# A helical minibinder on a YlbF family regulator

The surface covered by the binder was a long, mostly helical face of a YlbF family regulator from Bacillota. Aliphatic and aromatic side chains ran along it, interspersed with glutamines and charged residues. The binder, 69 residues long, laid two helices against it.

Target sequence: MPIIAKAMELGTEIANSGELKAFREAEAAVLANAEAYDLIRQYQNGQREIQEARAGGRVLSDEQQQDFQAMQEKLMANTVVKNYFESQQRFDQVIQTINQILQQAISGNSCSGSSGG

Starting binder: DLNSEAAKEYKEAQEELSEDLKRLMSVLEEILKNSDDDDDAEALRELLQFLQEILQEQQQAFFMLIQPP

Backbone model:
Amino acid sequence: MPIIAKAMELGTEIANSGELKAFREAEAAVLANAEAYDLIRQYQNGQREIQEARAGGRVLSDEQQQDFQAMQEKLMANTVVKNYFESQQRFDQVIQTINQILQQAISGNSCSGSSGG
Amino acid sequence: DLNSEAAKEYKEAQEELSEDLKRLMSVLEEILKNSDDDDDAEALRELLQFLQEILQEQQQAFFMLIQPP
């Protein structure tokens, strides 16, 4: 069955991908790095404060805005955090490619996803 | 807007991966519904479980929710 063969290839591609391995290793590196982990928690807390202020109709003070921006700069400059996001993007490309392959296999008899020309 | 361009890009990348995983699982679930073969159905369910575990780990990623050990 062509669809089943593609599904098994999907499983093999994902499970053996260097992109998934790198993504999992990068996540573990964030959890093991106290600075990176603490920066992420500060960012999450800042995001929560912004959402609560907007829900209550409040505007953050200039000081609160500056503190959040300074924290963001530290977060984005952290190399462990950067590596996590880069590895996530690479893994997403694998999943996108698989989705394209499966979509074509399922709709290959109709060409409904193309210009129809 | 309080988020930097880099933070927006990271948040968007996280959401895209979650969407892509959900899209893939939806396709596989549709194939499973149309399967007549028990061996094929079992293989697809195992693949769906594997993808669901990845999606759950992704949804706990640090811009949405990271659980301490």

All structures and changes in binding described here were computed, not measured in the lab. Each step altered the working design, the best so far, and its substitutions were carried forward only if it surpassed that design. Residues are the binder's unless assigned to the target.

## The middle of the first helix

Step 1 combined N3→H, E16→N and L24→T. N3 had hydrogen-bonded to target Y43 and Q47, E16 lay near the like charge of target D92, and L24 packed against target I98. Predicted affinity was essentially unchanged. H3 made no steady contact, N16 only grazed target D92, and T24 hydrogen-bonded to target N99. Relief of repulsion may have offset the lost contacts.

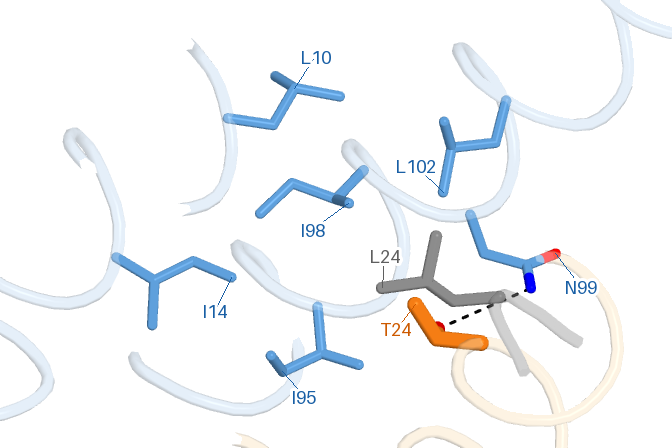
L24→T near target I95, I98 and N99, with the old side chain gray, the new one orange and target residues blue. Throughout, dashed lines are the polar contacts of just the one model drawn; the text follows the consensus of the predictions, so the two can differ.

Step 2 made L21→F, D40→M and L47→Y, at residues resting on target I95, I4 and A7, respectively. The variant scored far below the working design. It could not be placed reliably on the target; three larger side chains may have crowded the interface.

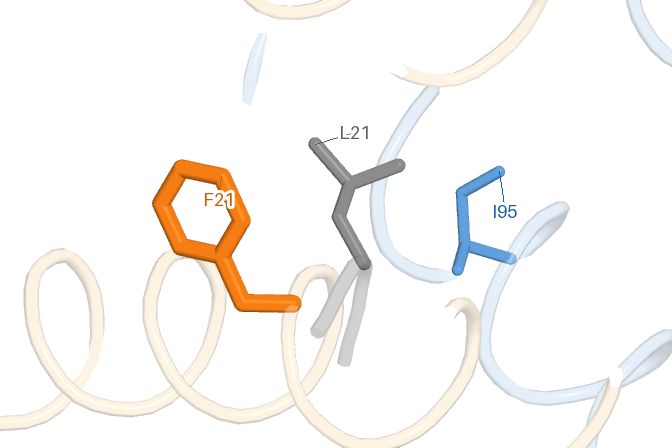
L21→F beside target I95, with the variant laid onto the earlier design's pose.

In step 3, E16→M, L24→I and L47→I replaced the residues facing target D92, I98 and A7. Predicted affinity decreased sharply. I24 touched target I95, I98 and N99, and I47 met target M8 and G11, while L2 lost its packing. Branching near the backbone may have suited these helices poorly, though the contacts gave no clear cause.

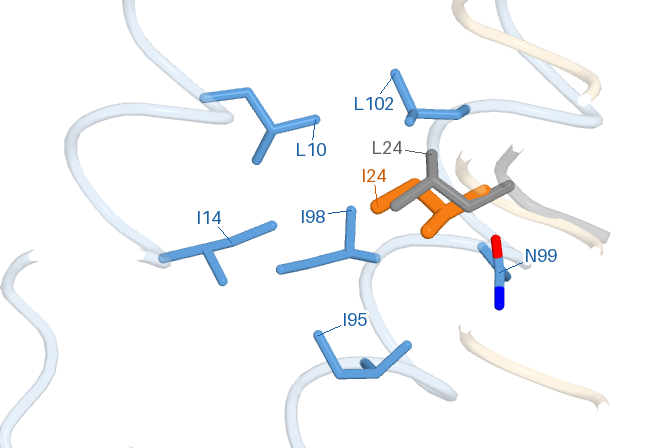
L24→I among target I95, I98, N99 and L102.

Step 4 paired D20→N with I31→M. D20 had hydrogen-bonded to target Q96 but sat near the acidic target D92; I31 touched target I3. The result was a poorer predicted binder. N20 hydrogen-bonded to target D92 and M31 added target I4, but contacts elsewhere, including F62 with target Y84, disappeared, perhaps outweighing those gains.

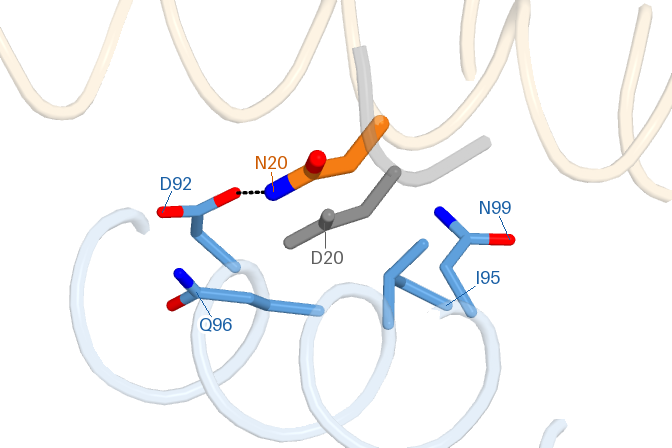
D20→N with target D92, I95, Q96 and N99.

## Contacts along both helices

Step 5 joined D20→N, again opposite target D92, to A7→L, where alanine had only brushed target Y43, Q72 and M76. It scored above the working design and replaced it. L7 packed against all three and target L75, while N20 again traded repulsion for a hydrogen bond. Since D20→N had also appeared in a poorer variant, filling this largely hydrophobic hollow plausibly mattered, although neither substitution was tested alone.

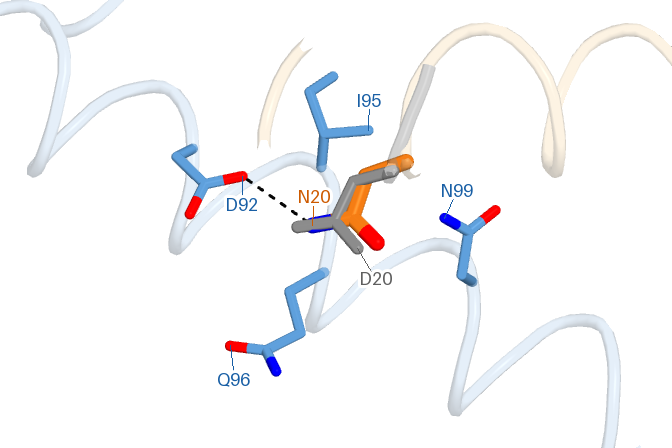
D20→N facing target D92, Q96 and N99.

Step 6 introduced R23→T and A61→F, whose original residues touched target N99 and Y84, respectively. Predicted affinity decreased. T23 kept its contact and F61 spread across target E27, V30, L31 and Y84, but L2 lost its hold on target I50, F68 and Q72. That distant loss may have cancelled any local benefit.

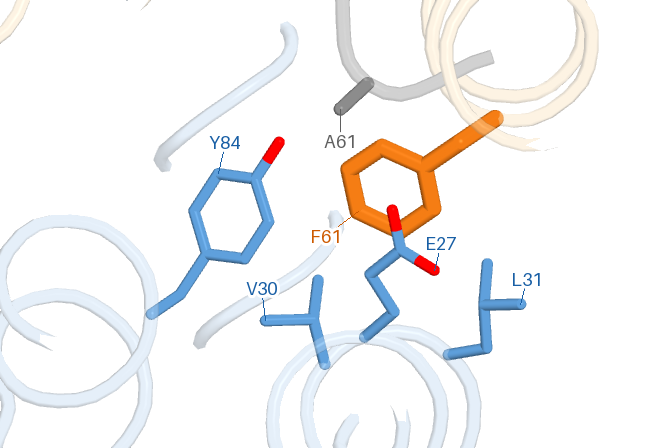
A61→F near target E27, V30, L31 and Y84, with the old binder laid onto the new pose.

Step 7 made S4→A and L17→A. S4 had a backbone hydrogen bond with target Q72, and L17 nestled among target F23, Q88, F91 and D92. This variant was a poorer predicted binder. A4 lost the bond and A17 retained only target D92, suggesting that alanine was too short to reach the aromatic rings.

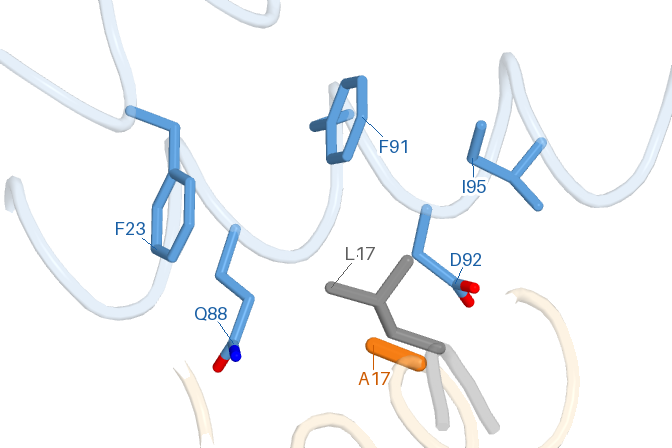
L17→A beside target F23, Q88, F91 and D92.

## The end of the second helix

Step 8 brought in A61→F, L65→F and I66→F. A61 had touched target Y84, L65 lay against target Y43 and F85, and I66 had no steady partner. Predicted affinity increased, and all three were kept. F61 covered the same patch as in step 6, F65 packed against target I40, V81, Y84 and F85, and F66 met target Y43. The rings probably worked together to bury this hydrophobic region, since F61 had not sufficed earlier.

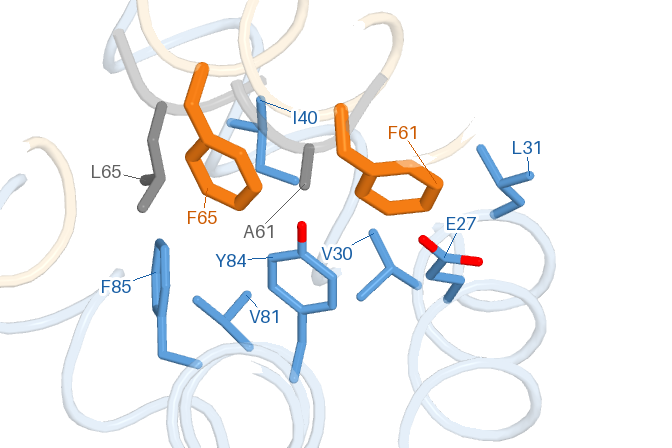
L65→F and A61→F against target V30, L31, I40, V81, Y84 and F85.

Step 9 tried E16→P, F61→L and F66→M. E16 had abutted target D92, F61 spanned its four-residue patch, and F66 leaned on target Y43. The variant scored far below the working design. The pose shifted: L61 kept only target E27 and L31, and M66 touched target Q44 instead. Both the missing rings and a helix-disrupting proline could have contributed.

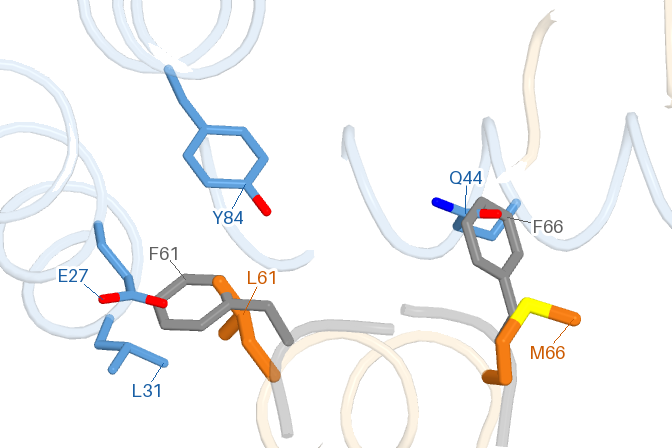
F61→L and F66→M near target E27, L31, Q44 and Y84, with the old binder laid onto the new pose.

## The two ends of the helical pair

Step 10 combined R23→T, at the contact with target N99, and L28→Y, where leucine scarcely reached target A7. This was a better predicted binder and became the working design. T23 still touched target N99, while Y28 packed on target A7 and hydrogen-bonded to the backbone of target A7 and G11. Those small residues probably left the backbone accessible to a long side chain with a hydroxyl tip, though the effect of Y28 was not isolated.

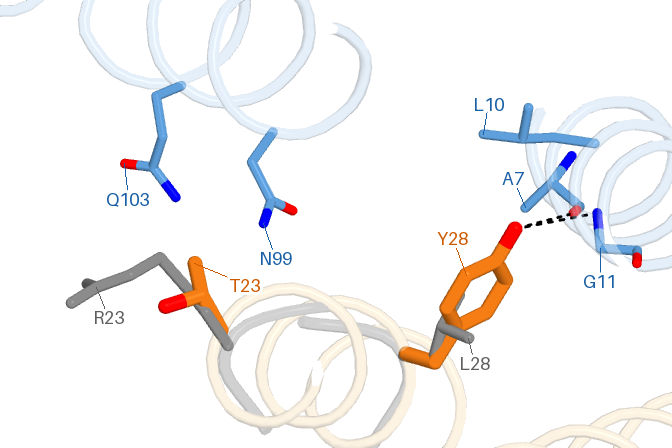
L28→Y and R23→T with target A7, G11 and N99.

Step 11 made Y28→Q, F61→M and Q67→L. Y28 held those backbone bonds, F61 covered target E27, V30, L31 and Y84, and Q67 lacked a steady contact. Predicted affinity decreased. M61 preserved all four partners and L67 gained target Q44, Q47 and R48, but Q28 lost the hydrogen bonds, a plausible source of the decline.

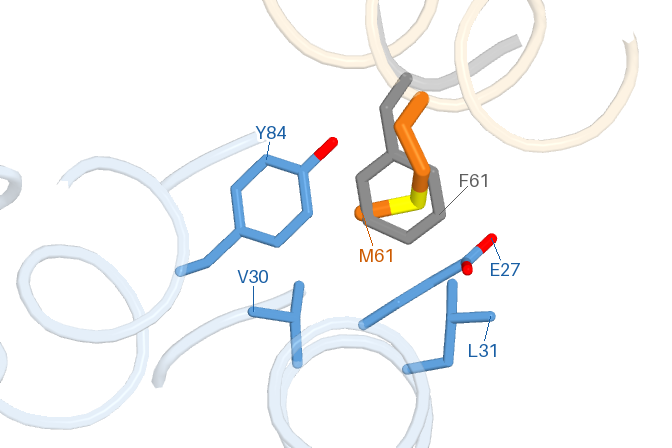
F61→M against target E27, V30, L31 and Y84.

In step 12, A13→T altered a residue with a backbone hydrogen bond to target Q88, and F61→K replaced the ring on the target's V30–L31 patch. The result was a much poorer predicted binder. T13 packed on target Q88 and Q89, while K61 lost target V30 and Y84. Despite the nearby target E27, a charged side chain apparently suited this mostly nonpolar site badly.

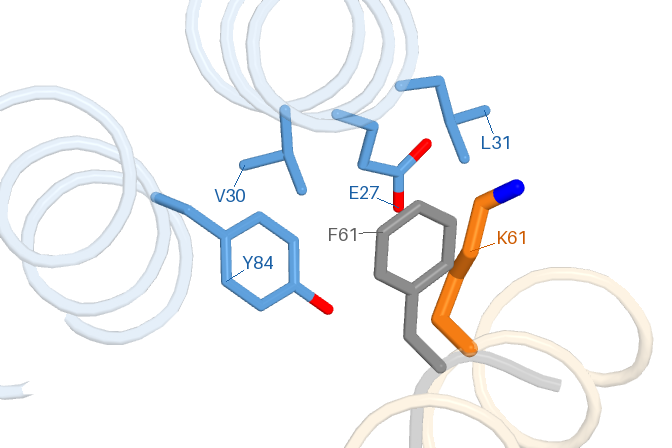
F61→K near target E27, V30, L31 and Y84.

Step 13 paired A6→S, at the fringe of target M76, with F66→L, which removed the ring against target Y43. It scored far below the working design. S6 remained marginal and L66 found no steady partner. Along with step 9, this suggested that the aromatic contact mattered, although serine may also have weakened the helix.

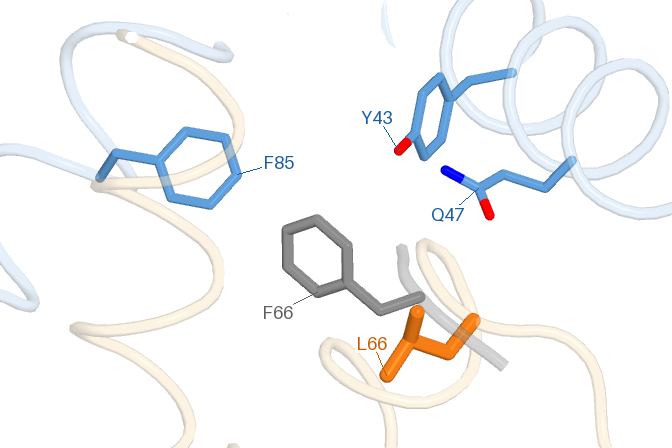
F66→L near target Y43, Q47 and F85.

## The hydrophobic face and its edges

Step 14 made E9→M and F50→N. E9 had only skimmed target Q89, whereas F50 packed against target A15 and L20. Predicted affinity decreased. Neither new residue made steady contact, and the smaller, polar N50 probably left a hydrophobic surface uncovered.

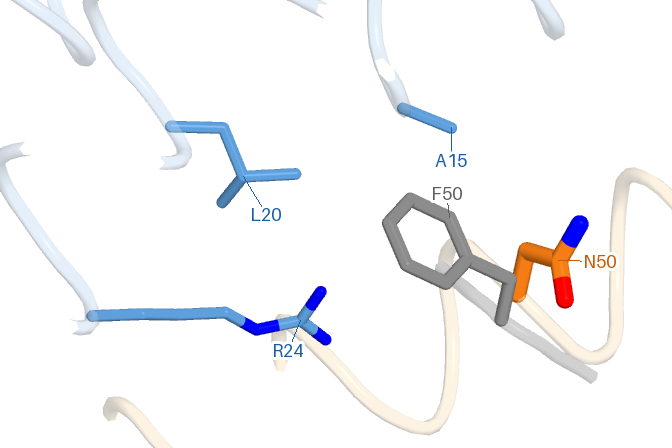
F50→N beside target A15, L20 and R24.

Step 15 combined L7→Q, I31→L and E57→D. L7 had sat among target Y43, Q72, M76 and F85, I31 grazed target I4 and A7, and E57 formed a salt bridge with target R24. The variant was a poorer predicted binder. L31 and D57 behaved like their predecessors, but Q7 kept only a faint contact with target Q72, pointing to lost hydrophobic packing as the likely cost.

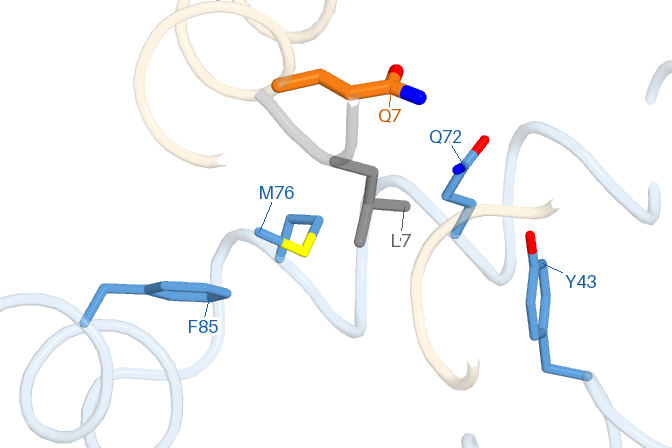
L7→Q among target Y43, Q72, M76 and F85.

Step 16 tried L7→W in that hollow, Y10→I at the contact with target M76, F85 and Q89, and S35→I, where serine hardly touched target I4. It scored level with the working design, which was retained. W7 added target L75 and a hydrogen bond to target Y43, I10 gave up target Q89, and I35 packed on target I4. The hollow evidently had room for a larger ring, but gains and losses may have balanced.

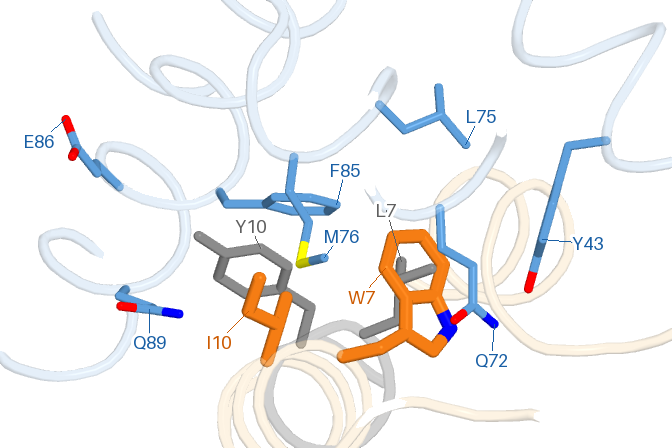
L7→W and Y10→I with target Y43, L75, M76, F85 and Q89.

Step 17 made L17→N and M64→F. L17 had reached target F23 and F91, among others, and M64 packed against target I40. The variant scored below the working design. F64 added target Y37, but N17 touched only target Q88 and D92. As with alanine, losing both aromatic partners was the likely penalty.

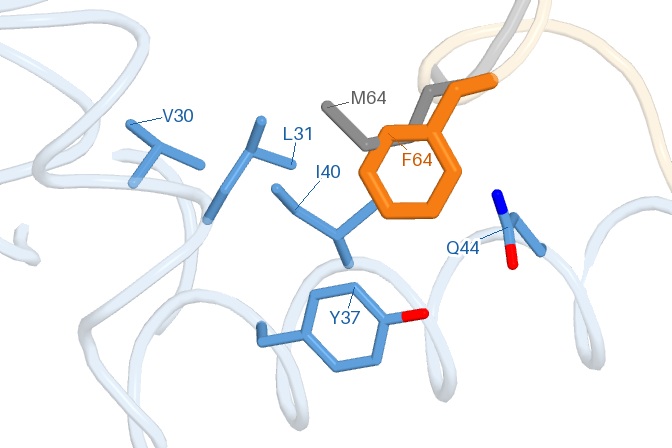
M64→F near target Y37, I40 and Q44.

## The whole interface

The best design came from step 10 and was a far better predicted binder than the start, with a confidently modelled interface. It carried A7→L, D20→N, R23→T, L28→Y, A61→F, L65→F and I66→F.

Final binder: DLNSEALKEYKEAQEELSENLKTLMSVYEEILKNSDDDDDAEALRELLQFLQEILQEQQQFFFMFFQPP

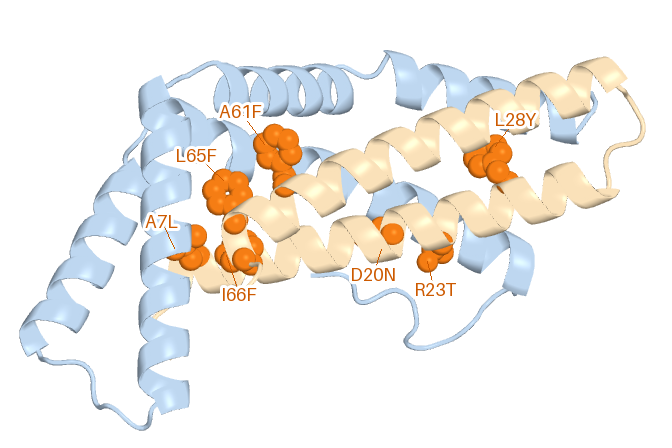
The final complex, with the target pale blue, the binder pale orange and side chains that differ from the start as orange spheres.

Although substitutions were always tested in groups, the predictions favored a consistent pattern. On the first helix, it comprised a large hydrophobic residue at position 7 by target Y43 and M76, leucine at 17 against target F23 and F91, a neutral hydrogen-bonding residue at 20 opposite target D92, and tyrosine at 28 reaching the target backbone. On the second, they favored phenylalanine at 50 over target A15 and L20, and a cluster of rings at 61, 65 and 66 covering target L31, Y84, F85 and Y43. They disfavored small or polar replacements at 7, 17 and 50, giving up the rings at 28, 61 or 66, and enlarging 21, 40 and 47 together.